# Designing a nanobody against a CopC domain-containing protein

The target is a CopC domain-containing protein from Caulobacterales, possibly a single domain of it: MPIKIKTQRTGRAVLMSVGLLCASFAMAQAHTMERAVSIASNAVLQTAPETFTVSYVHPARFGSVQLRTATGETVPIRYQPPANATTTFTIPLPKLAPDSYRLTWRVIAEDGHVMTGNVTFTIARR

The starting nanobody, numbered sequentially along its chain: DVQLQASGGGSVQAGGSLRLSCVASQNILSNSVNGWYRQVPGSQRERVALIYGDIIEYAGSVEGRFTISRDNAKNSIYLQMNNLKPEDSAVYYCRASDDDFYWGQGTQVTVSS

Co-folded model of the target and the binder:
Amino acid sequence: MPIKIKTQRTGRAVLMSVGLLCASFAMAQAHTMERAVSIASNAVLQTAPETFTVSYVHPARFGSVQLRTATGETVPIRYQPPANATTTFTIPLPKLAPDSYRLTWRVIAEDGHVMTGNVTFTIARR
Amino acid sequence: DVQLQASGGGSVQAGGSLRLSCVASQNILSNSVNGWYRQVPGSQRERVALIYGDIIEYAGSVEGRFTISRDNAKNSIYLQMNNLKPEDSAVYYCRASDDDFYWGQGTQVTVSS
């Protein structure tokens, strides 16, 4: 009896490893997630991260990235994406002050579908 | 759709107390970074307090006077505000998060001298 897990186009969390180990009850259609991220939503970090990395199962081309504070101020990001489709995007982050942030990115799958991802994270003051 | 409803604002004399409440329409608060922010017209919204698991942070201007707390059984967070000052007058907003930020509509606090 295969188990299907709905995959959202906005991505998948690291740690959905159910599909890595299929017992004889068939390939549980572990799903989820089409991506892995270096910072999960609601993460509280003691040190400002220098980068954000997102990885996909299949190569994609980079579309865009935007970083905003919780109150809506845009934080500029300078990123030179790879020219060709790739599975991994390592986005440099500016020096971030203690605050809560939302990072939004878009990539374009080889078949032309756009995949959007979002995470929120907080850099703790203490 | 996550909705947050803040309440408990009002008018009070300096030195007084108020307790703000924020209830979520879904069980989102237990795994969320929750907080209270405030905004005076013409200024940016500023962080007052955050709560996440066992970690609590306060803005320096309110530390020792304000206390944030959370009741997961009631899907609620609170802000107890003691020894209020006129500079605490603002609209107070509660916040929760998942992949996005969610805001309450705000509750007005007015402290007169």

All structures and changes in binding described here are computed predictions, not measurements.

## CDR2 and CDR3

The first variant is Leu50→Ile/Phe101→Glu. In the binder, Leu50 of CDR2 only grazes target Ser100 and Thr122, while Phe101 of CDR3 rests against target Ala70, Ser100, Tyr101, Arg102 and Thr120. The sequence containing these mutations is predicted to bind far more loosely than the start. No reliable complex emerges, perhaps because a charged glutamate cannot replace a broad nonpolar ring.

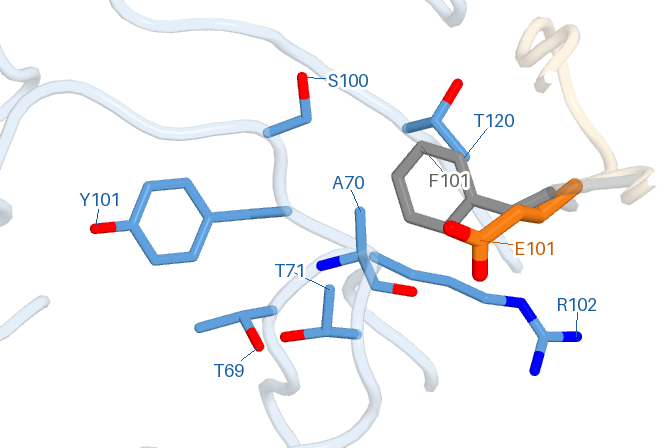
Phe101→Glu overlaid on the earlier pose near target Ala70, Tyr101 and Arg102, with the old side chain gray, the new one orange and target residues blue. Throughout, dashed lines are the polar contacts of just the one model drawn; the text goes by what most predictions agree on, which may be fewer bonds.

Tyr52→Lys/Ser97→Arg replaces a tyrosine lying against target Val44 and a serine hydrogen-bonded to target Asn42. The computed result is much weaker binding than the start. The binder's placement is uncertain, but long, positive side chains may suit neither spot.

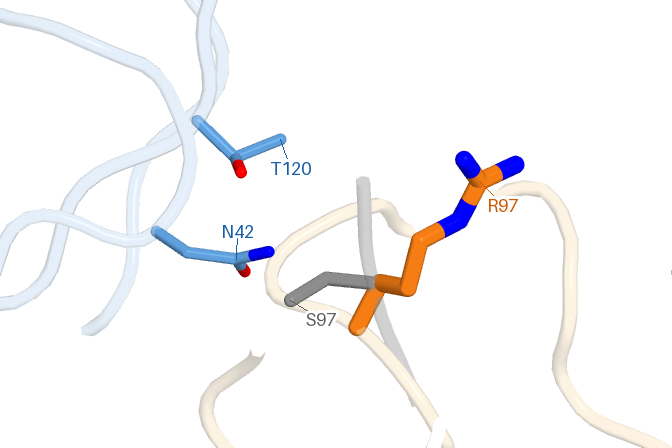
Ser97→Arg overlaid on the earlier pose, with target Asn42 and Thr120.

In Arg95→Trp/Asp98→Tyr, the old arginine hydrogen-bonds to target Ser100, and the aspartate makes backbone hydrogen bonds with target Ser41 and Thr120. The thing to know is that this pair strengthens the predicted interaction, making it the best design so far. The binder shifts: Trp95 lies against target Ala70 and Ser100, Tyr98 meets target Asn42 while keeping the Thr120 bond, and Ser97 gains a hydrogen bond to Thr120. The rings probably cover more surface, though neither can be credited alone. Both are carried forward.

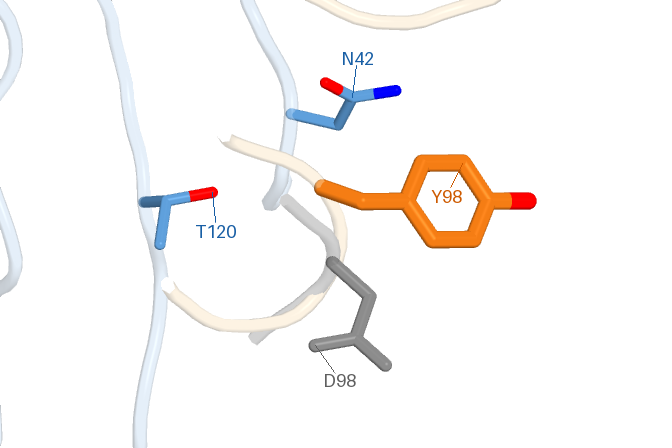
Asp98→Tyr with target Asn42 and Thr120.

Ser97→Leu/Phe101→Tyr alters the serine bonded to target Thr120 and the phenylalanine, whose patch now includes target Thr69. In this variant, the binder's modelled hold is far weaker than that of the best design so far. No dependable arrangement is found. Leucine lacks serine's hydroxyl, and tyrosine's extra one may crowd a close fit.

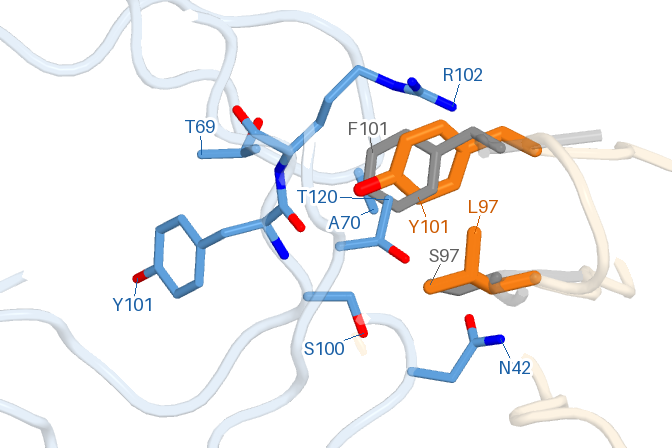
Ser97→Leu/Phe101→Tyr with target Asn42, Ala70, Arg102 and Thr120.

Tyr98→Gln/Phe101→Leu removes the ring against target Asn42 and the one spanning the target's Ala70 and Arg102 patch. One would expect this variant to bind much more weakly than the best design so far. Its contacts cannot be assigned reliably, but the loss of flat aromatic surface is a plausible cause.

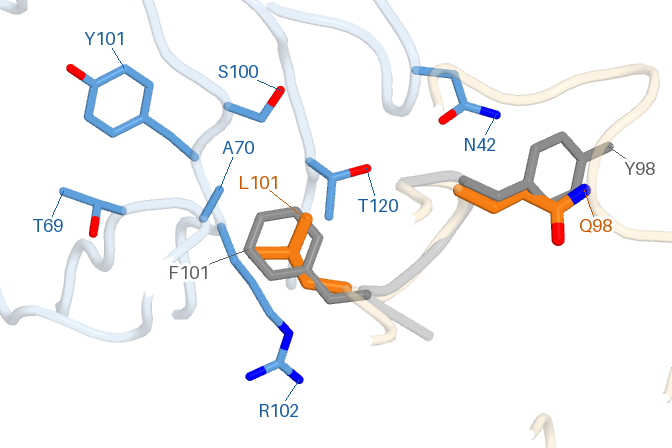
Tyr98→Gln/Phe101→Leu with target Asn42, Ala70, Tyr101 and Arg102.

## CDR2 and the target's C-terminal end

In Glu57→Arg/Tyr98→Ala, the old glutamate lies along target Arg125 and hydrogen-bonds to its backbone, while the tyrosine covers target Asn42. The binder bearing these mutations is predicted to fall far short of the best design so far. Arg57 only brushes Arg125, and Ala98 keeps the backbone bond to target Thr120 but loses Asn42. Like charges at one site and lost packing at the other may both contribute.

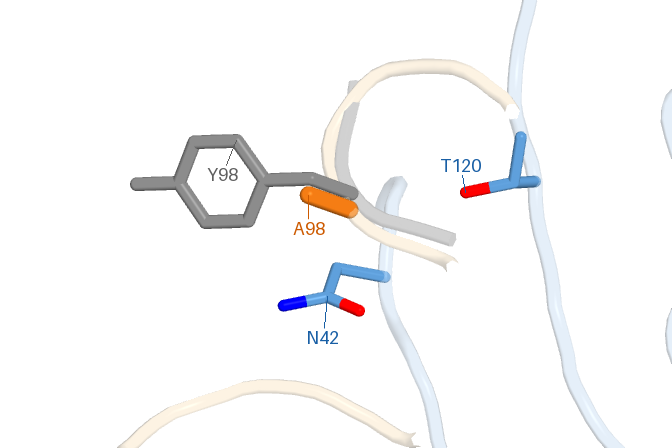
Tyr98→Ala with target Asn42 and Thr120.

Glu57→Trp/Trp95→Leu changes the same partner of target Arg125, along with the ring against target Ala70 and Ser100. This sequence is predicted to bind far more loosely than the best design so far. Trp57 contacts target Ala124 and Arg125 and bonds to the Ala124 backbone, but Leu95 hardly reaches Ala70. Binder Tyr37 and Ser97 also lose target Thr71 and Thr120, respectively. These losses apparently outweigh the new contacts.

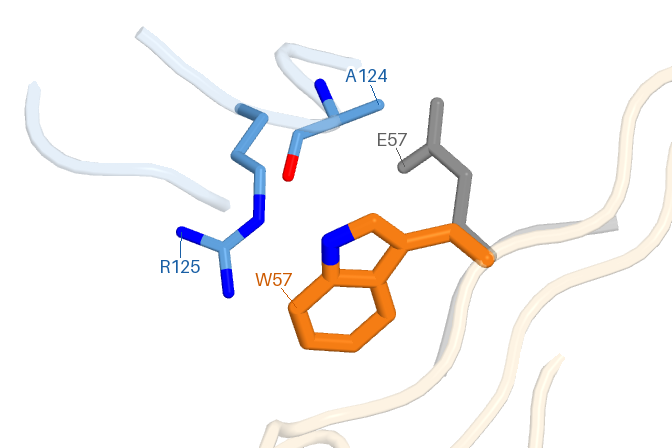
Glu57→Trp with target Ala124 and Arg125, the old binder overlaid on the new pose.

Leu50→Val/Tyr52→Met replaces a leucine that now has no lasting target contact and the tyrosine against target Val44. The computed result is tighter binding, so this becomes the best design so far and both mutations are kept. Val50 still makes no lasting contact, whereas Met52 reaches target Val44, Thr122 and Ala124. Binder Arg47 also trades its proximity to the like-charged target Arg125 for a hydrogen bond to target Ser100. Flexible methionine may follow this surface better than a rigid ring, although Val50 could contribute indirectly.

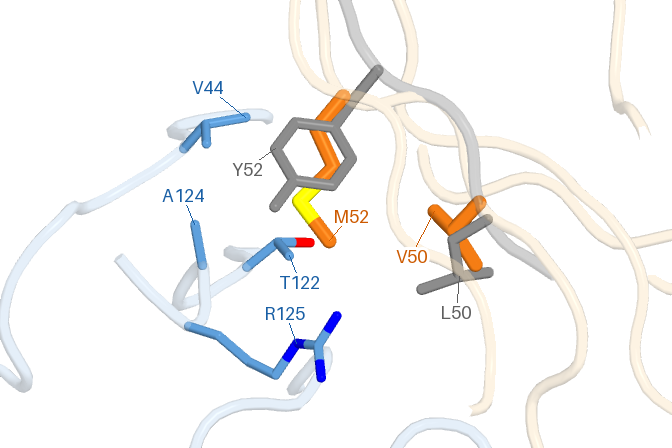
Leu50→Val/Tyr52→Met with target Val44, Thr122, Ala124 and Arg125.

## CDR3 across the target's strands

In Asp99→Ser/Asp100→Gly, the first aspartate makes a backbone hydrogen bond with target Asn118, and the second forms a salt bridge with target Arg102. The point to note is that the pair weakens the predicted interaction relative to the best design so far. Ser99 preserves the backbone bond, while Gly100 merely skims target Arg102 and Thr120. The missing salt bridge is a likely cause, possibly with added loop flexibility.

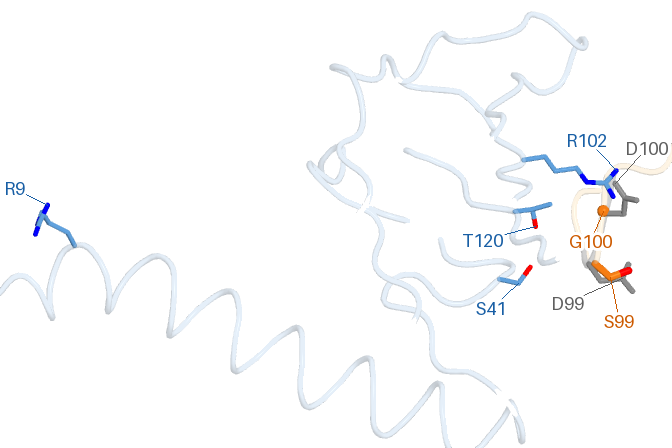
Asp99→Ser/Asp100→Gly with target Ser41, Arg102 and Thr120.

Trp95→Thr/Asp100→Glu exchanges the ring on target Ala70 and Ser100 for a small polar group and lengthens the acid paired with target Arg102. Here the binder's modelled hold is far weaker than that of the best design so far, and its position is unresolved. Threonine probably cannot fill the tryptophan's space, and glutamate may misplace the charge.

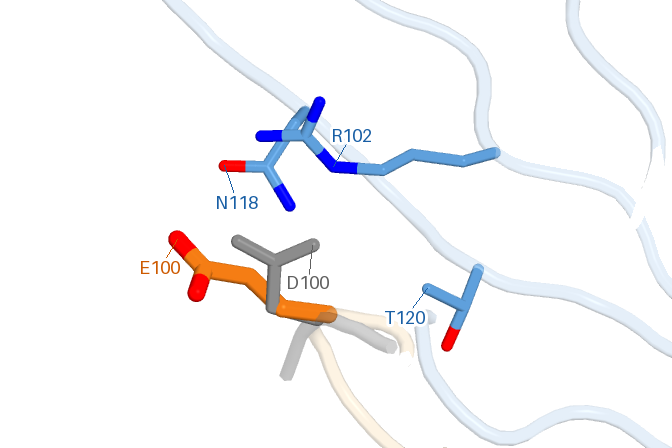
Asp100→Glu overlaid on the earlier pose, with target Arg102, Asn118 and Thr120.

Asp100→Tyr/Phe101→Tyr changes neighbours that both touch target Arg102. One would expect much weaker binding than with the best design so far. No trustworthy complex is obtained. Tyrosine cannot supply the salt bridge, and a hydroxyl at binder position 101 may again be hard to accommodate.

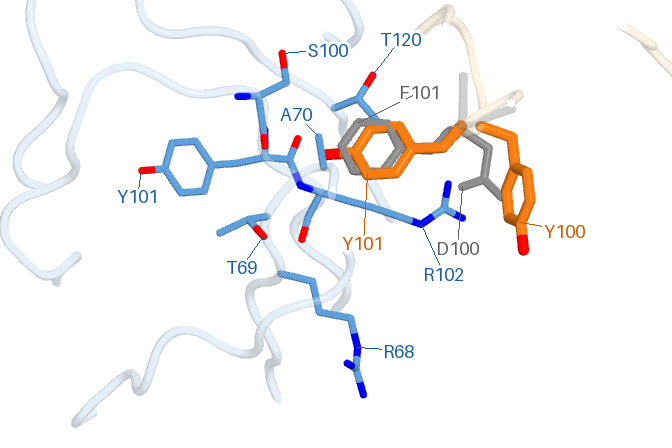
Asp100→Tyr/Phe101→Tyr with target Thr69, Ala70, Arg102 and Thr120.

Trp95→Gln/Ser97→Asn puts amides in place of the ring on target Ala70 and Ser100 and the serine bonded to target Thr120. The binder bearing them is predicted to underperform the best design so far by a wide margin. Asn97 hydrogen-bonds to target Ser100, but Gln95 finds no stable partner, and binder Val33, Arg47 and Asp99 lose contacts. This again suggests that position 95 benefits from a large ring.

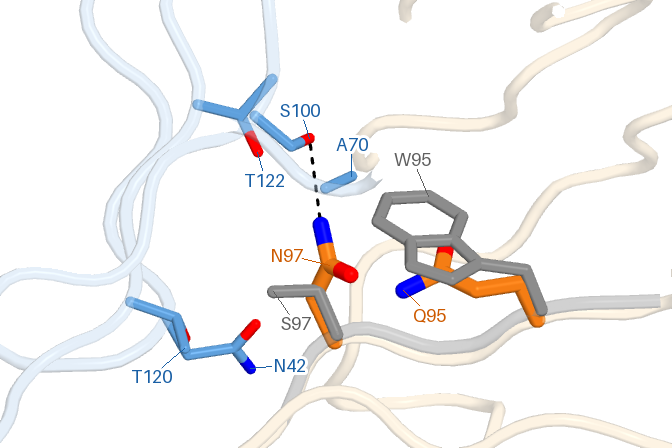
Trp95→Gln/Ser97→Asn with target Ala70, Ser100 and Thr120.

## The flanks near target Arg125 and Arg102

Ile55→Phe/Tyr58→Arg changes CDR2 residues with only glancing contacts, the isoleucine with target Gln46 and Ala124 and the tyrosine with target Arg125. This sequence is predicted to bind far more loosely than the best design so far. Phe55 settles against target Val44 and Ala124, while Arg58 scarcely meets Arg125. Binder Met52 loses target Thr122, Tyr37 loses target Thr71, and Arg47 switches partners. This mix of gains and losses does not clearly explain so large a drop.

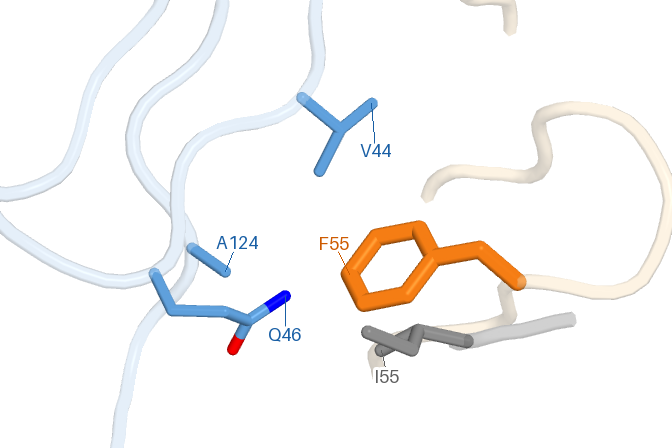
Ile55→Phe with target Val44, Gln46 and Ala124.

In Glu57→Phe/Asp99→Gly, the glutamate being replaced now also forms a salt bridge with target Arg125, and the aspartate has its backbone bond to target Asn118. Computed binding is much weaker than for the best design so far. Phe57 has no persistent contact, Gly99 bonds to target Asn42 instead, and binder Tyr98 loses its bond to target Thr120. Lost charge pairing and a rearranged CDR3 may share the blame.

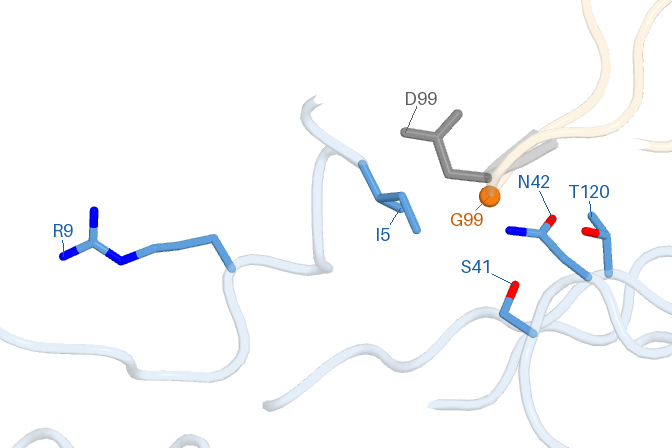
Asp99→Gly with target Ser41, Asn42 and Thr120.

Glu57→Lys/Phe101→Tyr reverses the charge facing target Arg125 and adds a hydroxyl to the ring on the target's Ala70 and Arg102 patch. What matters is that this greatly weakens the predicted interaction compared with the best design so far. The binder cannot be placed with confidence. Repulsion from Arg125 and crowding around the ring are both plausible.

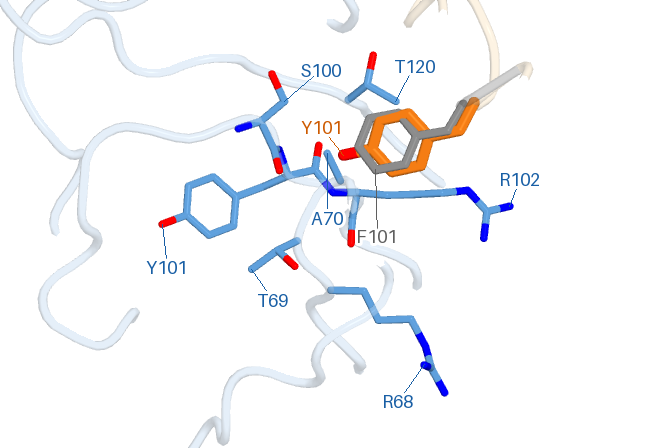
Phe101→Tyr overlaid on the earlier pose, with target Thr69, Ala70 and Arg102.

Glu57→Tyr/Asp100→Trp substitutes aromatics for the acids paired with target Arg125 and Arg102. In this variant, the modelled hold is far weaker than that of the best design so far. No clear binding geometry emerges, possibly because neither salt bridge can form.

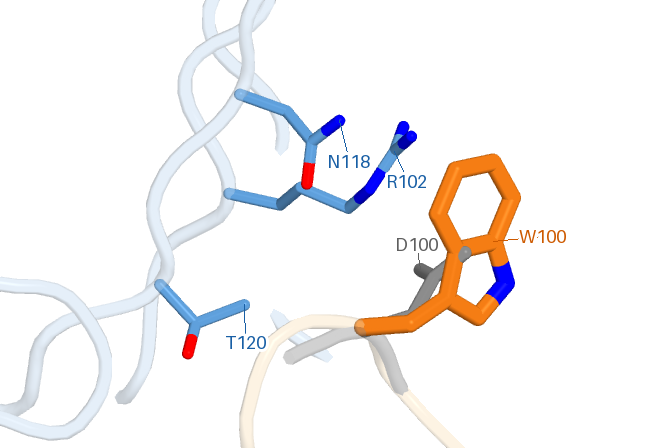
Asp100→Trp with target Arg102, Asn118 and Thr120.

## The whole interface

The best design overall carries Leu50→Val/Tyr52→Met/Arg95→Trp/Asp98→Tyr. It is predicted to bind far better than the start, and its interface is modelled with confidence.

Its sequence is: DVQLQASGGGSVQAGGSLRLSCVASQNILSNSVNGWYRQVPGSQRERVAVIMGDIIEYAGSVEGRFTISRDNAKNSIYLQMNNLKPEDSAVYYCWASYDDFYWGQGTQVTVSS

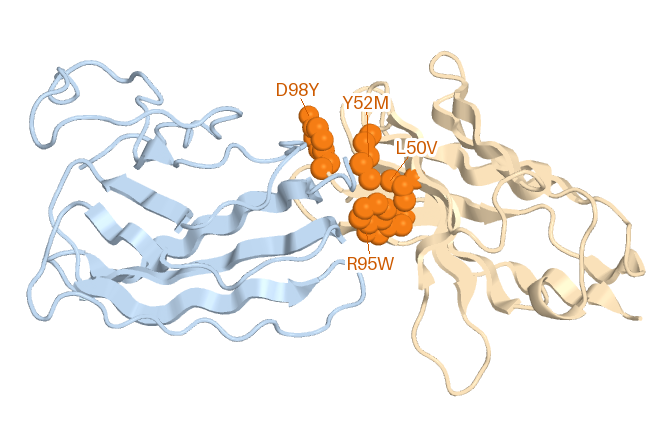
The final complex, with the target pale blue, the binder pale orange and side chains that differ from the start as orange spheres.

The predictions favor an aromatic CDR3: tryptophan at 95 against target Ala70 and Ser100, tyrosine at 98 against target Asn42, and phenylalanine at 101 across the patch around target Tyr101. In CDR2, they favor a flexible nonpolar methionine at 52, reaching target Val44, Thr122 and Ala124, accompanied by valine at 50.

They also favor acids opposite the target's arginines, with binder Glu57 facing Arg125 and Asp100 facing Arg102, and a small hydrogen-bonding serine at 97 beside target Thr120. Binder position 99 bonds through the backbone, a contact that serine also preserves. Framework residues Tyr37, Gln44 and Arg47 add contacts with target Thr71, Glu73 and Ser100, respectively.

The predictions argue against removing or reversing the charges at 57 and 100, shrinking the residues at 95 and 98, enlarging Ser97, or replacing Phe101, even with tyrosine. Because every variant changes a pair of residues, each of these single-position preferences remains an inference.